The target is a cyclase from Mycolicibacterium.

Target sequence: MIGGESLMADEVTDGSGERSVSVRTTISASAERVWSLISDVELLPRFSEELLSVAWIGDDRGLGARFTGTNFHPAMGQWTTQCQITQYMPPTLFGWSVGDPALPAARWRFDVLAVTSSSCVLSQTAELGPGRSGVTMLIDRDPAKANQVIAGRLDQFRTNMHATVVGIKELAEAAAIDETGPNPGSSP

Starting binder sequence: MITDKEYKKLIKQYKKRFGKPPKPFMKAFKKLSPKNQKKFVELFEENPEGAPEAFFIFVKFGLDD

Predicted complex (target, then binder):
Amino acid sequence: MIGGESLMADEVTDGSGERSVSVRTTISASAERVWSLISDVELLPRFSEELLSVAWIGDDRGLGARFTGTNFHPAMGQWTTQCQITQYMPPTLFGWSVGDPALPAARWRFDVLAVTSSSCVLSQTAELGPGRSGVTMLIDRDPAKANQVIAGRLDQFRTNMHATVVGIKELAEAAAIDETGPNPGSSP
Amino acid sequence: MITDKEYKKLIKQYKKRFGKPPKPFMKAFKKLSPKNQKKFVELFEENPEGAPEAFFIFVKFGLDD
């Protein structure tokens, strides 16, 4: 049964005020293999055009561990966020808050559902708020544009999230050891 | 282009909150029009943590008055 773990794959609907977006994919690899990739946050920049790098702060891993993300876009260059792991249940749930975990700018999570010993469903979900962010700054400036701002930011998230789950799928399904030595040029 | 004083102030505020600005940020900021440089500074003074995201959305979706 897939429905019990399925988050909505649908995008934000116009005018609804929804503040979240989810994507999902099936992966022909074990949940544990997928977990090893998604919980290695320093790997995530390989899949996202917005995210340049991630660095753990200190040696803690798991619940409460912190990391920074360095983001890029052509109009701004770079900016940095601080994140903290707020959901951690290997191999099924890995989530973090952006900014203050008591009142985060956004919450992100991966969900992994094993289907067989060698297959699973990976979902990623992003949720805006409830704390302050660049989105809330623009909404405060012009509340009449709130739906446009939210939908636009969630659409940007969806694009990056799709690339991320597809990238994780490809890496998890690849026979990486069978590629002779390190070879970043092996691509489809 | 914003003035040298305004630029130095932005860089000092950035350093205080985030450490040294990375080269890609400095290059991108210098390529902005004077209107957009002033807009970024305005957002940054309001909320340094949210300003890059707000500015990105603002420019991408053409939310000028």
């Amino acid at each position: 049964m897939i429905g019990g773990e399925s988050l909505m794959a649908d995008e934000v609907t116009d005018g609804s005020g929804e503040r979240s977006v989810s994507v999902r994919t099936t992966i022909s690899a074990s949940a544990e293999r997928v977990w090893s990739l998604i919980s290695d946050v320093e790997l995530l920049p390989r899949f996202s055009e917005e995210l340049l790098s991630v660095a753990w702060i200190g040696d803690d891993r798991g619940l409460g561990a912190r990391f920074t993300g360095t983001n890029f876009h052509p109009a701004m260059g770079q900016w940095t966020t601080q994140c903290q792991i707020t959901q951690y249940m290997p191999p099924t749930l890995f989530g973090w808050s952006v900014g203050d975990p008591a009142l985060p700018a956004a919450r992100w999570r991966f969900d992994v559902l094993a289907v067989t010993s060698s297959s699973c469903v990976l979902s990623q979900t992003a949720e805006l708020g409830p704390g302050r962010s660049g989105v809330t700054m623009l909404i405060d400036r012009d509340p009449a544009k709130a739906n446009q701002v939210i939908a636009g930011r969630l659409d940007q998230f969806r694009t990056n999230m799709h690339a991320t789950v597809v990238g994780i799928k490809e890496l998890a399904e690849a026979a990486a050891i069978d590629e002779t030595g390190p070879n970043p040029g092996s691509s489809p | 282009m914003i003035t040298d004083k305004e630029y130095k102030k932005l860089i000092k505020q950035y350093k205080k909150r985030f450490g040294k600005p990375p080269k890609p940020f400095m290059k991108a900021f210098k390529k902005l029009s004077p209107k957009n440089q002033k807009k970024f500074v305005e957002l940054f003074e309001e909320n340094p943590e949210g300003a890059p995201e707000a500015f990105f959305i603002f420019v991408k979706f053409g939310l000028d008055d």

All structures and binding changes described here are predictions of a computational model, not experimental observations.

## Variant 1

Pro24Ala/Leu43Met lowers predicted binding relative to the parent sequence, the best design so far and here the starting binder. In the parent, Leu43 in helix 3 rests against target Met137, while Pro24 in helix 2 has no consistent contact. The variant cannot be placed reliably on the target, so its contacts are unknown and the loss cannot be assigned to either edit.

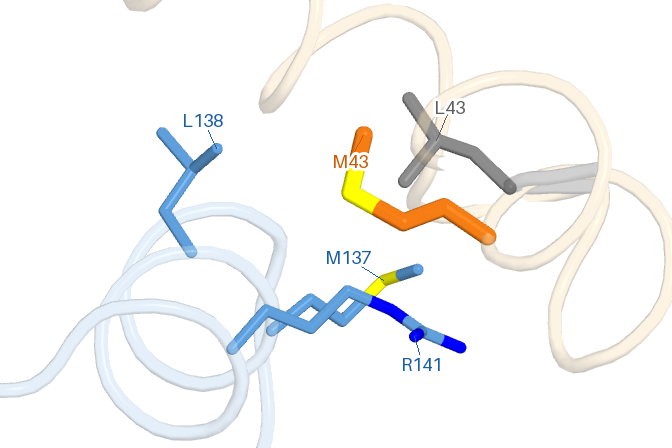
Leu43Met near target Met137, Leu138 and Arg141, with the old side chain gray, the new one orange and target residues blue. Each close-up shows one of several predicted models, with close polar atoms joined by dashes; the text counts only contacts that most of the models share.

## Variant 2

With the parent sequence as the baseline, Leu32Thr/Glu53Ile/Lys60Asp reduces predicted affinity. Binder Leu32 and Lys60 only graze the target. Glu53, in helix 4, hydrogen-bonds to the backbone of target Gly134 and forms a salt bridge with target Arg153. Isoleucine can do neither, which is a plausible cause, although no dependable model of the complex emerges.

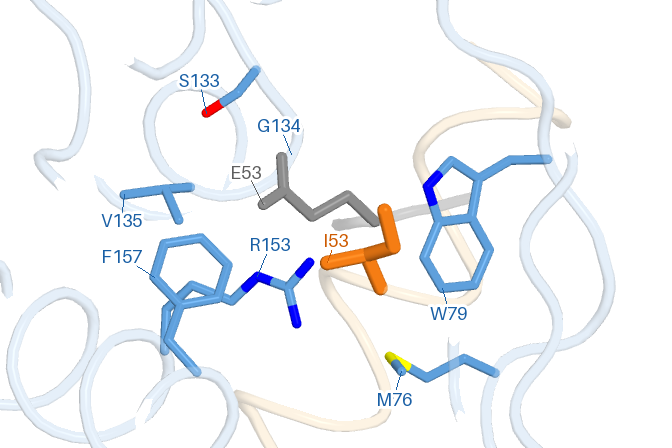
Glu53Ile near target Gly134, Val135 and Arg153.

## Variant 3

After Asn47Gln/Lys60Phe, predicted affinity is lower. The first edit lengthens a binder loop residue that lies against target Met137, and the second puts an aromatic ring where helix 4 brushes target Gln156. The variant's position on the target is uncertain, and the parent's contacts do not explain the decline.

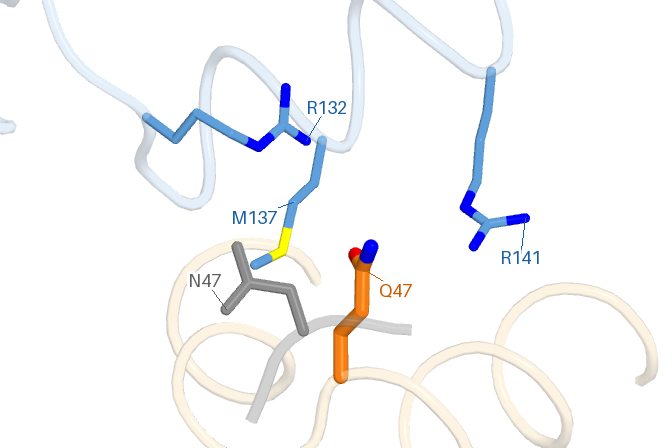
Asn47Gln near target Arg132, Met137 and Arg141.

## Variant 4

If Leu32Ala/Pro52Lys is introduced, binding is expected to weaken. Binder Leu32 is peripheral, but Pro52 in helix 4 sits against target Met76 and Trp79. A charged lysine may suit that hydrophobic surface poorly, though the model settles on no arrangement that could confirm this.

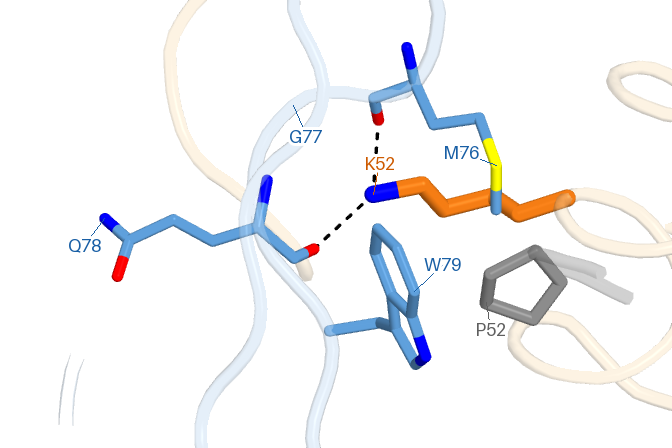
Pro52Lys near target Met76, Gln78 and Trp79.

## Variant 5

One would expect Asn47Gln/Pro52Ile/Leu63Glu to bind more weakly than the parent sequence. The three original residues contact target Met137, the Met76/Trp79 pair and Gln148, respectively, and the new contacts cannot be determined. Isoleucine keeps position 52 hydrophobic, but its branching next to the backbone may fit poorly. Asn47Gln, shared with variant 3, could also be responsible, as could the new charge at 63.

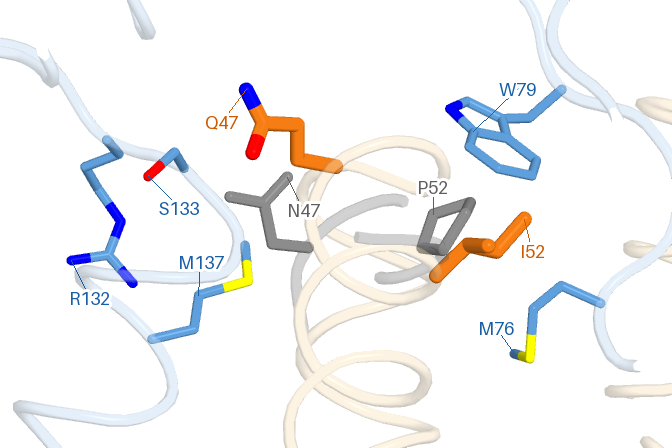
Asn47Gln/Pro52Ile near target Met76, Trp79, Arg132 and Met137.

## Variant 6

For Glu46Trp/Glu53Lys/Leu63Phe against the parent sequence, the predicted binding advantage goes to the parent. Large rings replace binder residues that contact target Met137 and Gln148. Lysine at 53 exchanges the salt bridge to target Arg153 for a likely repulsion. That reversal is a reasonable suspect, but it is not isolated and the bound arrangement is unresolved.

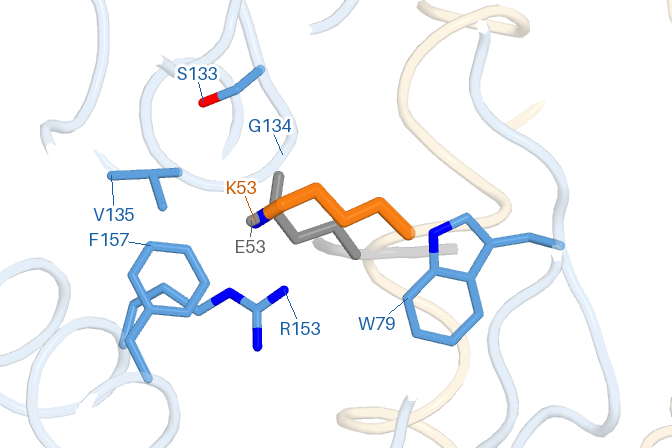
Glu53Lys near target Gly134 and Arg153, with the variant laid onto the parent's pose.

## Variant 7

Lys39Phe raises predicted binding over the parent sequence. Lys39, in helix 3, places a positive charge close to target Arg141, whereas phenylalanine packs against that arginine. The gain probably comes from relieving repulsion and offering a flat ring to the arginine side chain.

Elsewhere, binder Asn36 gains a hydrogen bond to target Arg141 and Pro22 reaches target Gly77. Binder Glu46 loses contact with target Met137, and Lys35 now brings its own positive charge near Arg141. This variant becomes the parent.

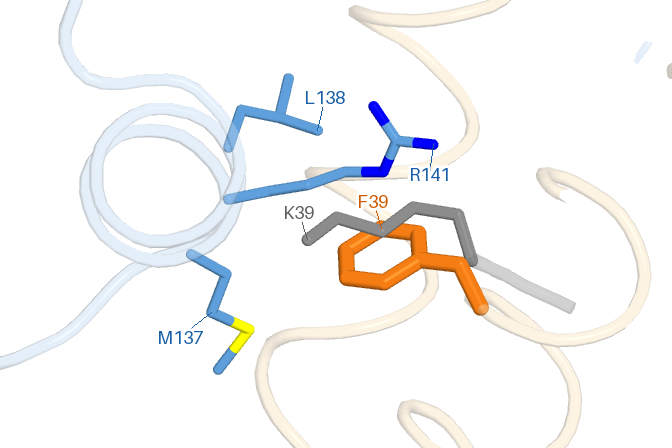
Lys39Phe near target Met137, Leu138 and Arg141, with the old binder laid onto the new pose.

## Variant 8

Measured against the new parent sequence in the model, Gly50Asp/Pro52Tyr/Glu53Leu sharply lowers affinity. All three edits lie in helix 4. They add a charge beside target Gly134 and Met137, put a bulky ring by target Trp79, and remove the carboxylate that engages target Gly134 and Arg153. Any of these could contribute, and no credible placement is found to distinguish them.

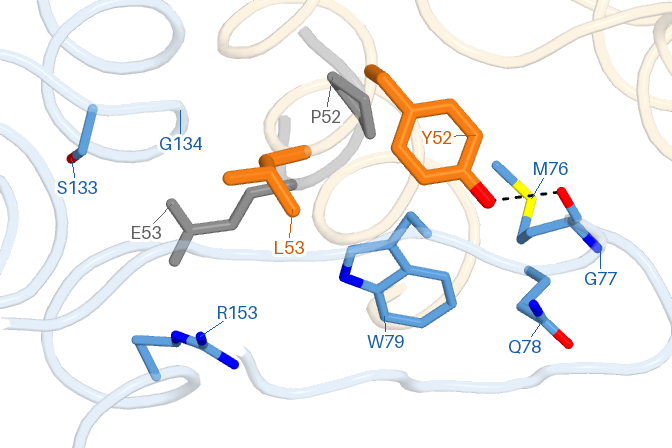
Pro52Tyr/Glu53Leu near target Met76, Trp79, Gly134 and Arg153.

## Variant 9

After Pro52Leu/Phe61Ile, predicted affinity is higher. In the parent, Pro52 contacts only target Trp79, while leucine reaches both Trp79 and Met76. At the other end of helix 4, Ile61 keeps the contact with target Gly152 but gives up the one with Gln156. Leucine may fill the hydrophobic patch better than the residues tried there earlier, although the two edits are not separated. Both are carried forward.

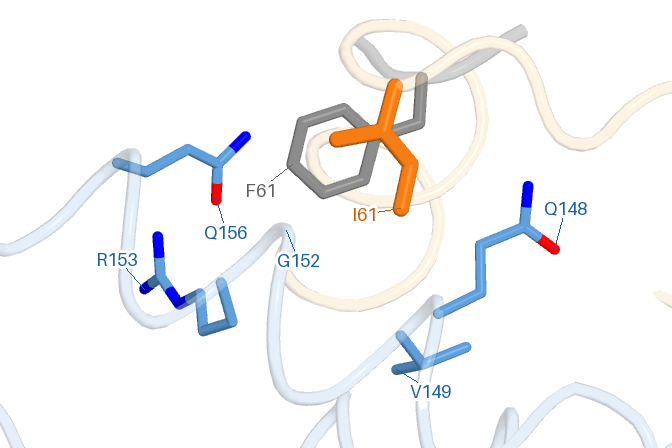
Phe61Ile near target Gly152, Arg153 and Gln156.

## Variant 10

If Gly50Ile/Ile61Leu is introduced, binding is predicted to improve. Binder Gly50 makes only marginal contact, whereas isoleucine lies against target Arg132, Ser133 and Met137, apparently filling vacant space. Leu61 contacts target Gly152 as Ile61 does, and leucine generally suits a helix better. The gain comes despite lost contacts between binder Asn47 and target Met137 and between binder Phe56 and target Gln156. Both edits join the parent sequence.

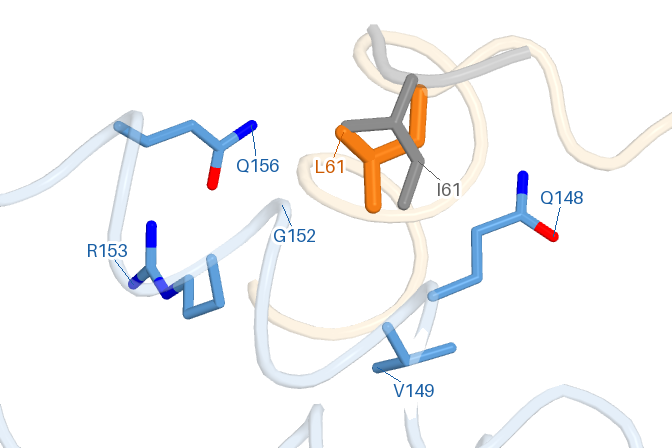
Ile61Leu near target Val149, Gly152 and Gln156.

## Variant 11

One would expect Phe25Thr/Phe56Trp to bind less tightly than the parent sequence. Phe25, in helix 2, packs against target Met76 and makes a backbone-to-backbone hydrogen bond with target Ala75. Threonine contacts both residues and hydrogen-bonds to their backbones. Trp56 keeps the contacts of Phe56 with target His73 and Met76, and binder Phe40 gains one with target Leu138. These contacts do not explain the decline, though a smaller residue at 25 may bury less hydrophobic surface.

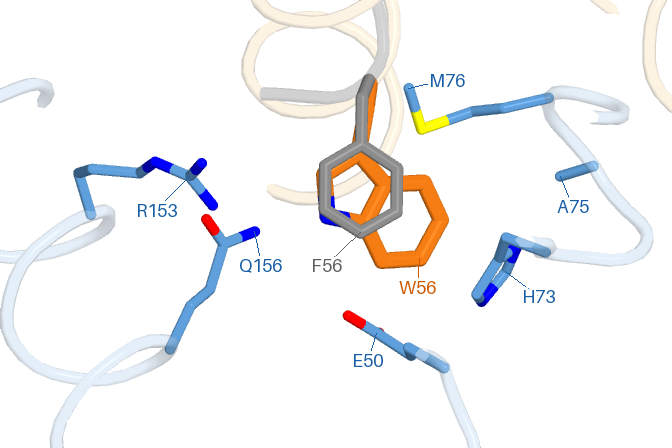
Phe56Trp near target Glu50, His73 and Met76.

## Variant 12

For Asn36Ser/Asn47Asp/Phe56Tyr against the parent sequence, the predicted binding advantage goes to the variant. Ser36 preserves the hydrogen bond to target Arg141. Asp47 turns a marginal contact with target Arg132 into a salt bridge. Tyr56 still rests on target His73 and Met76, and its hydroxyl adds a hydrogen bond to target Glu50. Binder Phe58 also gains contact with target Arg141.

The new polar pairings plausibly account for the gain, but no edit is tested alone. All three are carried forward.

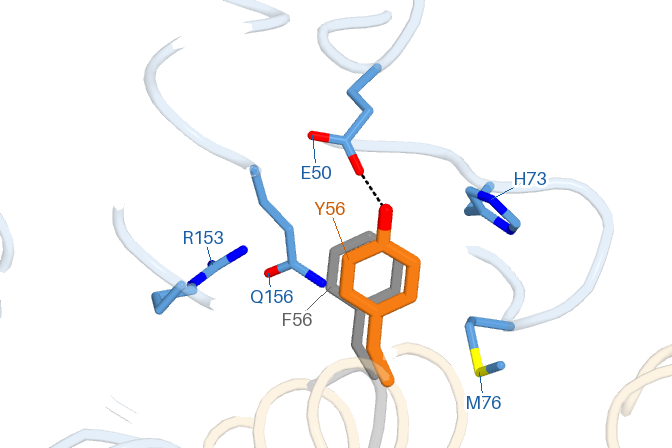
Phe56Tyr near target Glu50, His73 and Met76.

## Variant 13

Phe39His/Glu53His/Leu61Trp brings predicted binding far below that of the parent sequence. Position 39 receives a smaller, more polar ring beside target Met137 and Arg141, and position 53 loses the charge that pairs with target Arg153. Tryptophan may also be too large for the close approach to target Gly152. With no trustworthy structure for the variant, these explanations remain tentative.

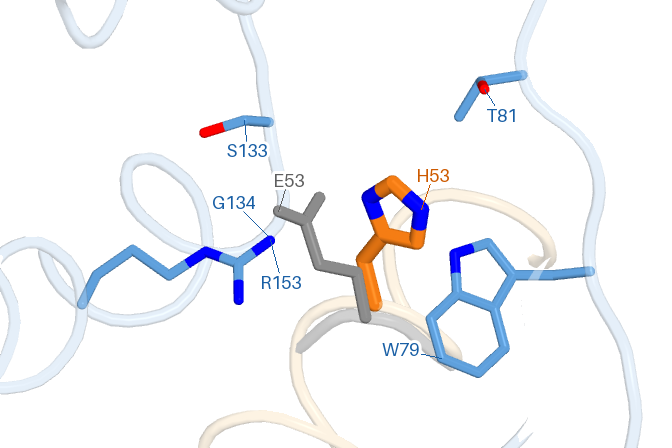
Glu53His near target Trp79, Gly134 and Arg153.

## Variant 14

With the parent sequence as the baseline, Phe39Lys/Ile50Gly/Leu61Phe greatly reduces predicted affinity. Each edit restores a starting residue, and the binder's placement becomes uncertain. Lysine presumably faces target Arg141 again, glycine has no side chain to offer target Arg132, Ser133 and Met137, and a ring returns beside target Gly152. The result agrees with the earlier gains at these positions without ranking them.

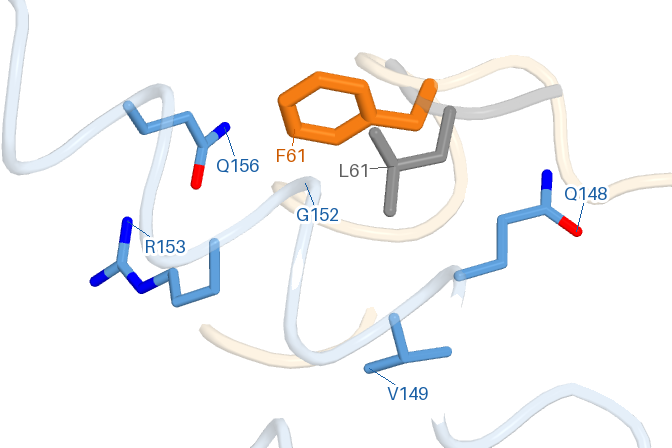
Leu61Phe near target Gly152, Arg153 and Gln156.

## Variant 15

After Pro22Leu/Ile50Gln/Val59Ile, predicted affinity is much lower. Binder Pro22, in a loop, contacts target Met76 and Gly77, and Val59 in helix 4 contacts Met76. Neither replacement keeps a consistent contact. Gln50 touches the same residues as Ile50 and adds a hydrogen bond to the backbone of target Arg132.

Binder Pro24 gains contact with target Pro74, but Glu46 loses a salt bridge to target Arg132 and Leu63 loses a backbone hydrogen bond to target Lys145. These losses and the thinner packing around Met76 appear to outweigh the additions.

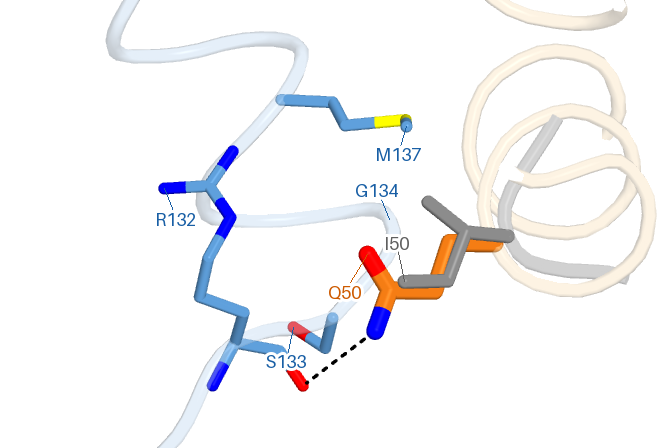
Ile50Gln near target Arg132, Ser133 and Met137.

## Variant 16

If Arg17Trp is introduced, binding is expected to stay about the same. Arg17, in helix 1, hydrogen-bonds to target Thr80, while tryptophan makes no lasting contact. The bond therefore seems to contribute little, and the parent sequence is retained.

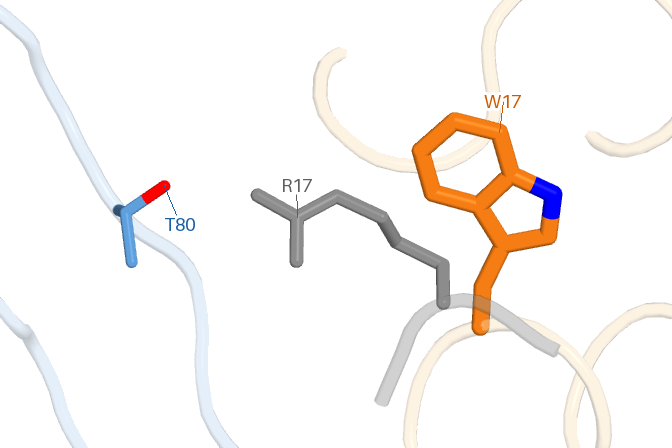
Arg17Trp near target Thr80.

## Best design and target preferences

The best design is variant 12, which carries Asn36Ser/Lys39Phe/Asn47Asp/Gly50Ile/Pro52Leu/Phe56Tyr/Phe61Leu relative to the start. It is predicted to bind far better than the starting binder, and its interface is modelled with confidence.

Final binder sequence: MITDKEYKKLIKQYKKRFGKPPKPFMKAFKKLSPKSQKFFVELFEEDPEIALEAFYIFVKLGLDD

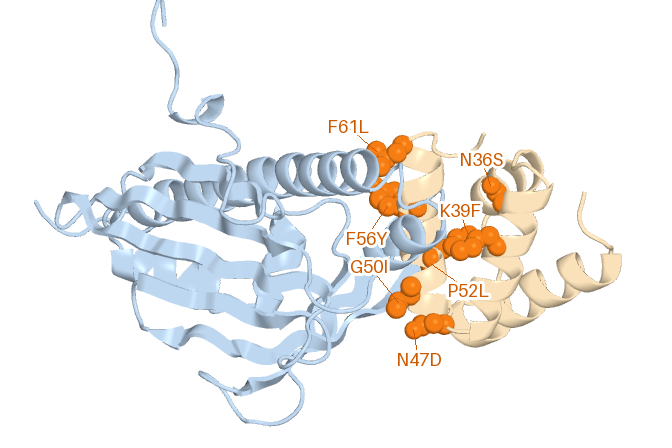
The final complex, with the target pale blue, the binder pale orange and side chains that differ from the start as orange spheres.

The predictions favor a largely hydrophobic face on binder helix 4. Leu52, Phe55, Tyr56 and Val59 surround target Met76, supported by loop residue Pro22. Ile50, Ala54, Ile57 and Phe58 cover the target surface from Arg132 to Arg141. Position 61 appears to prefer a medium aliphatic side chain against target Gly152.

Around this core, the favored residues complement the target's charges. Binder Glu53 pairs with target Arg153, binder Glu46 and Asp47 with target Arg132, and the hydroxyl of binder Tyr56 with target Glu50. Target Arg141 is met by phenylalanine at binder position 39, the only improvement isolated as a single edit, and by a small hydrogen-bonding residue at 36.

The predictions disfavor lysine at 39 and, on the evidence of combined edits only, replacement of Glu53, charged or aromatic residues at 52, glycine or polar residues at 50, large rings at 61, and edits that thin the packing around target Met76.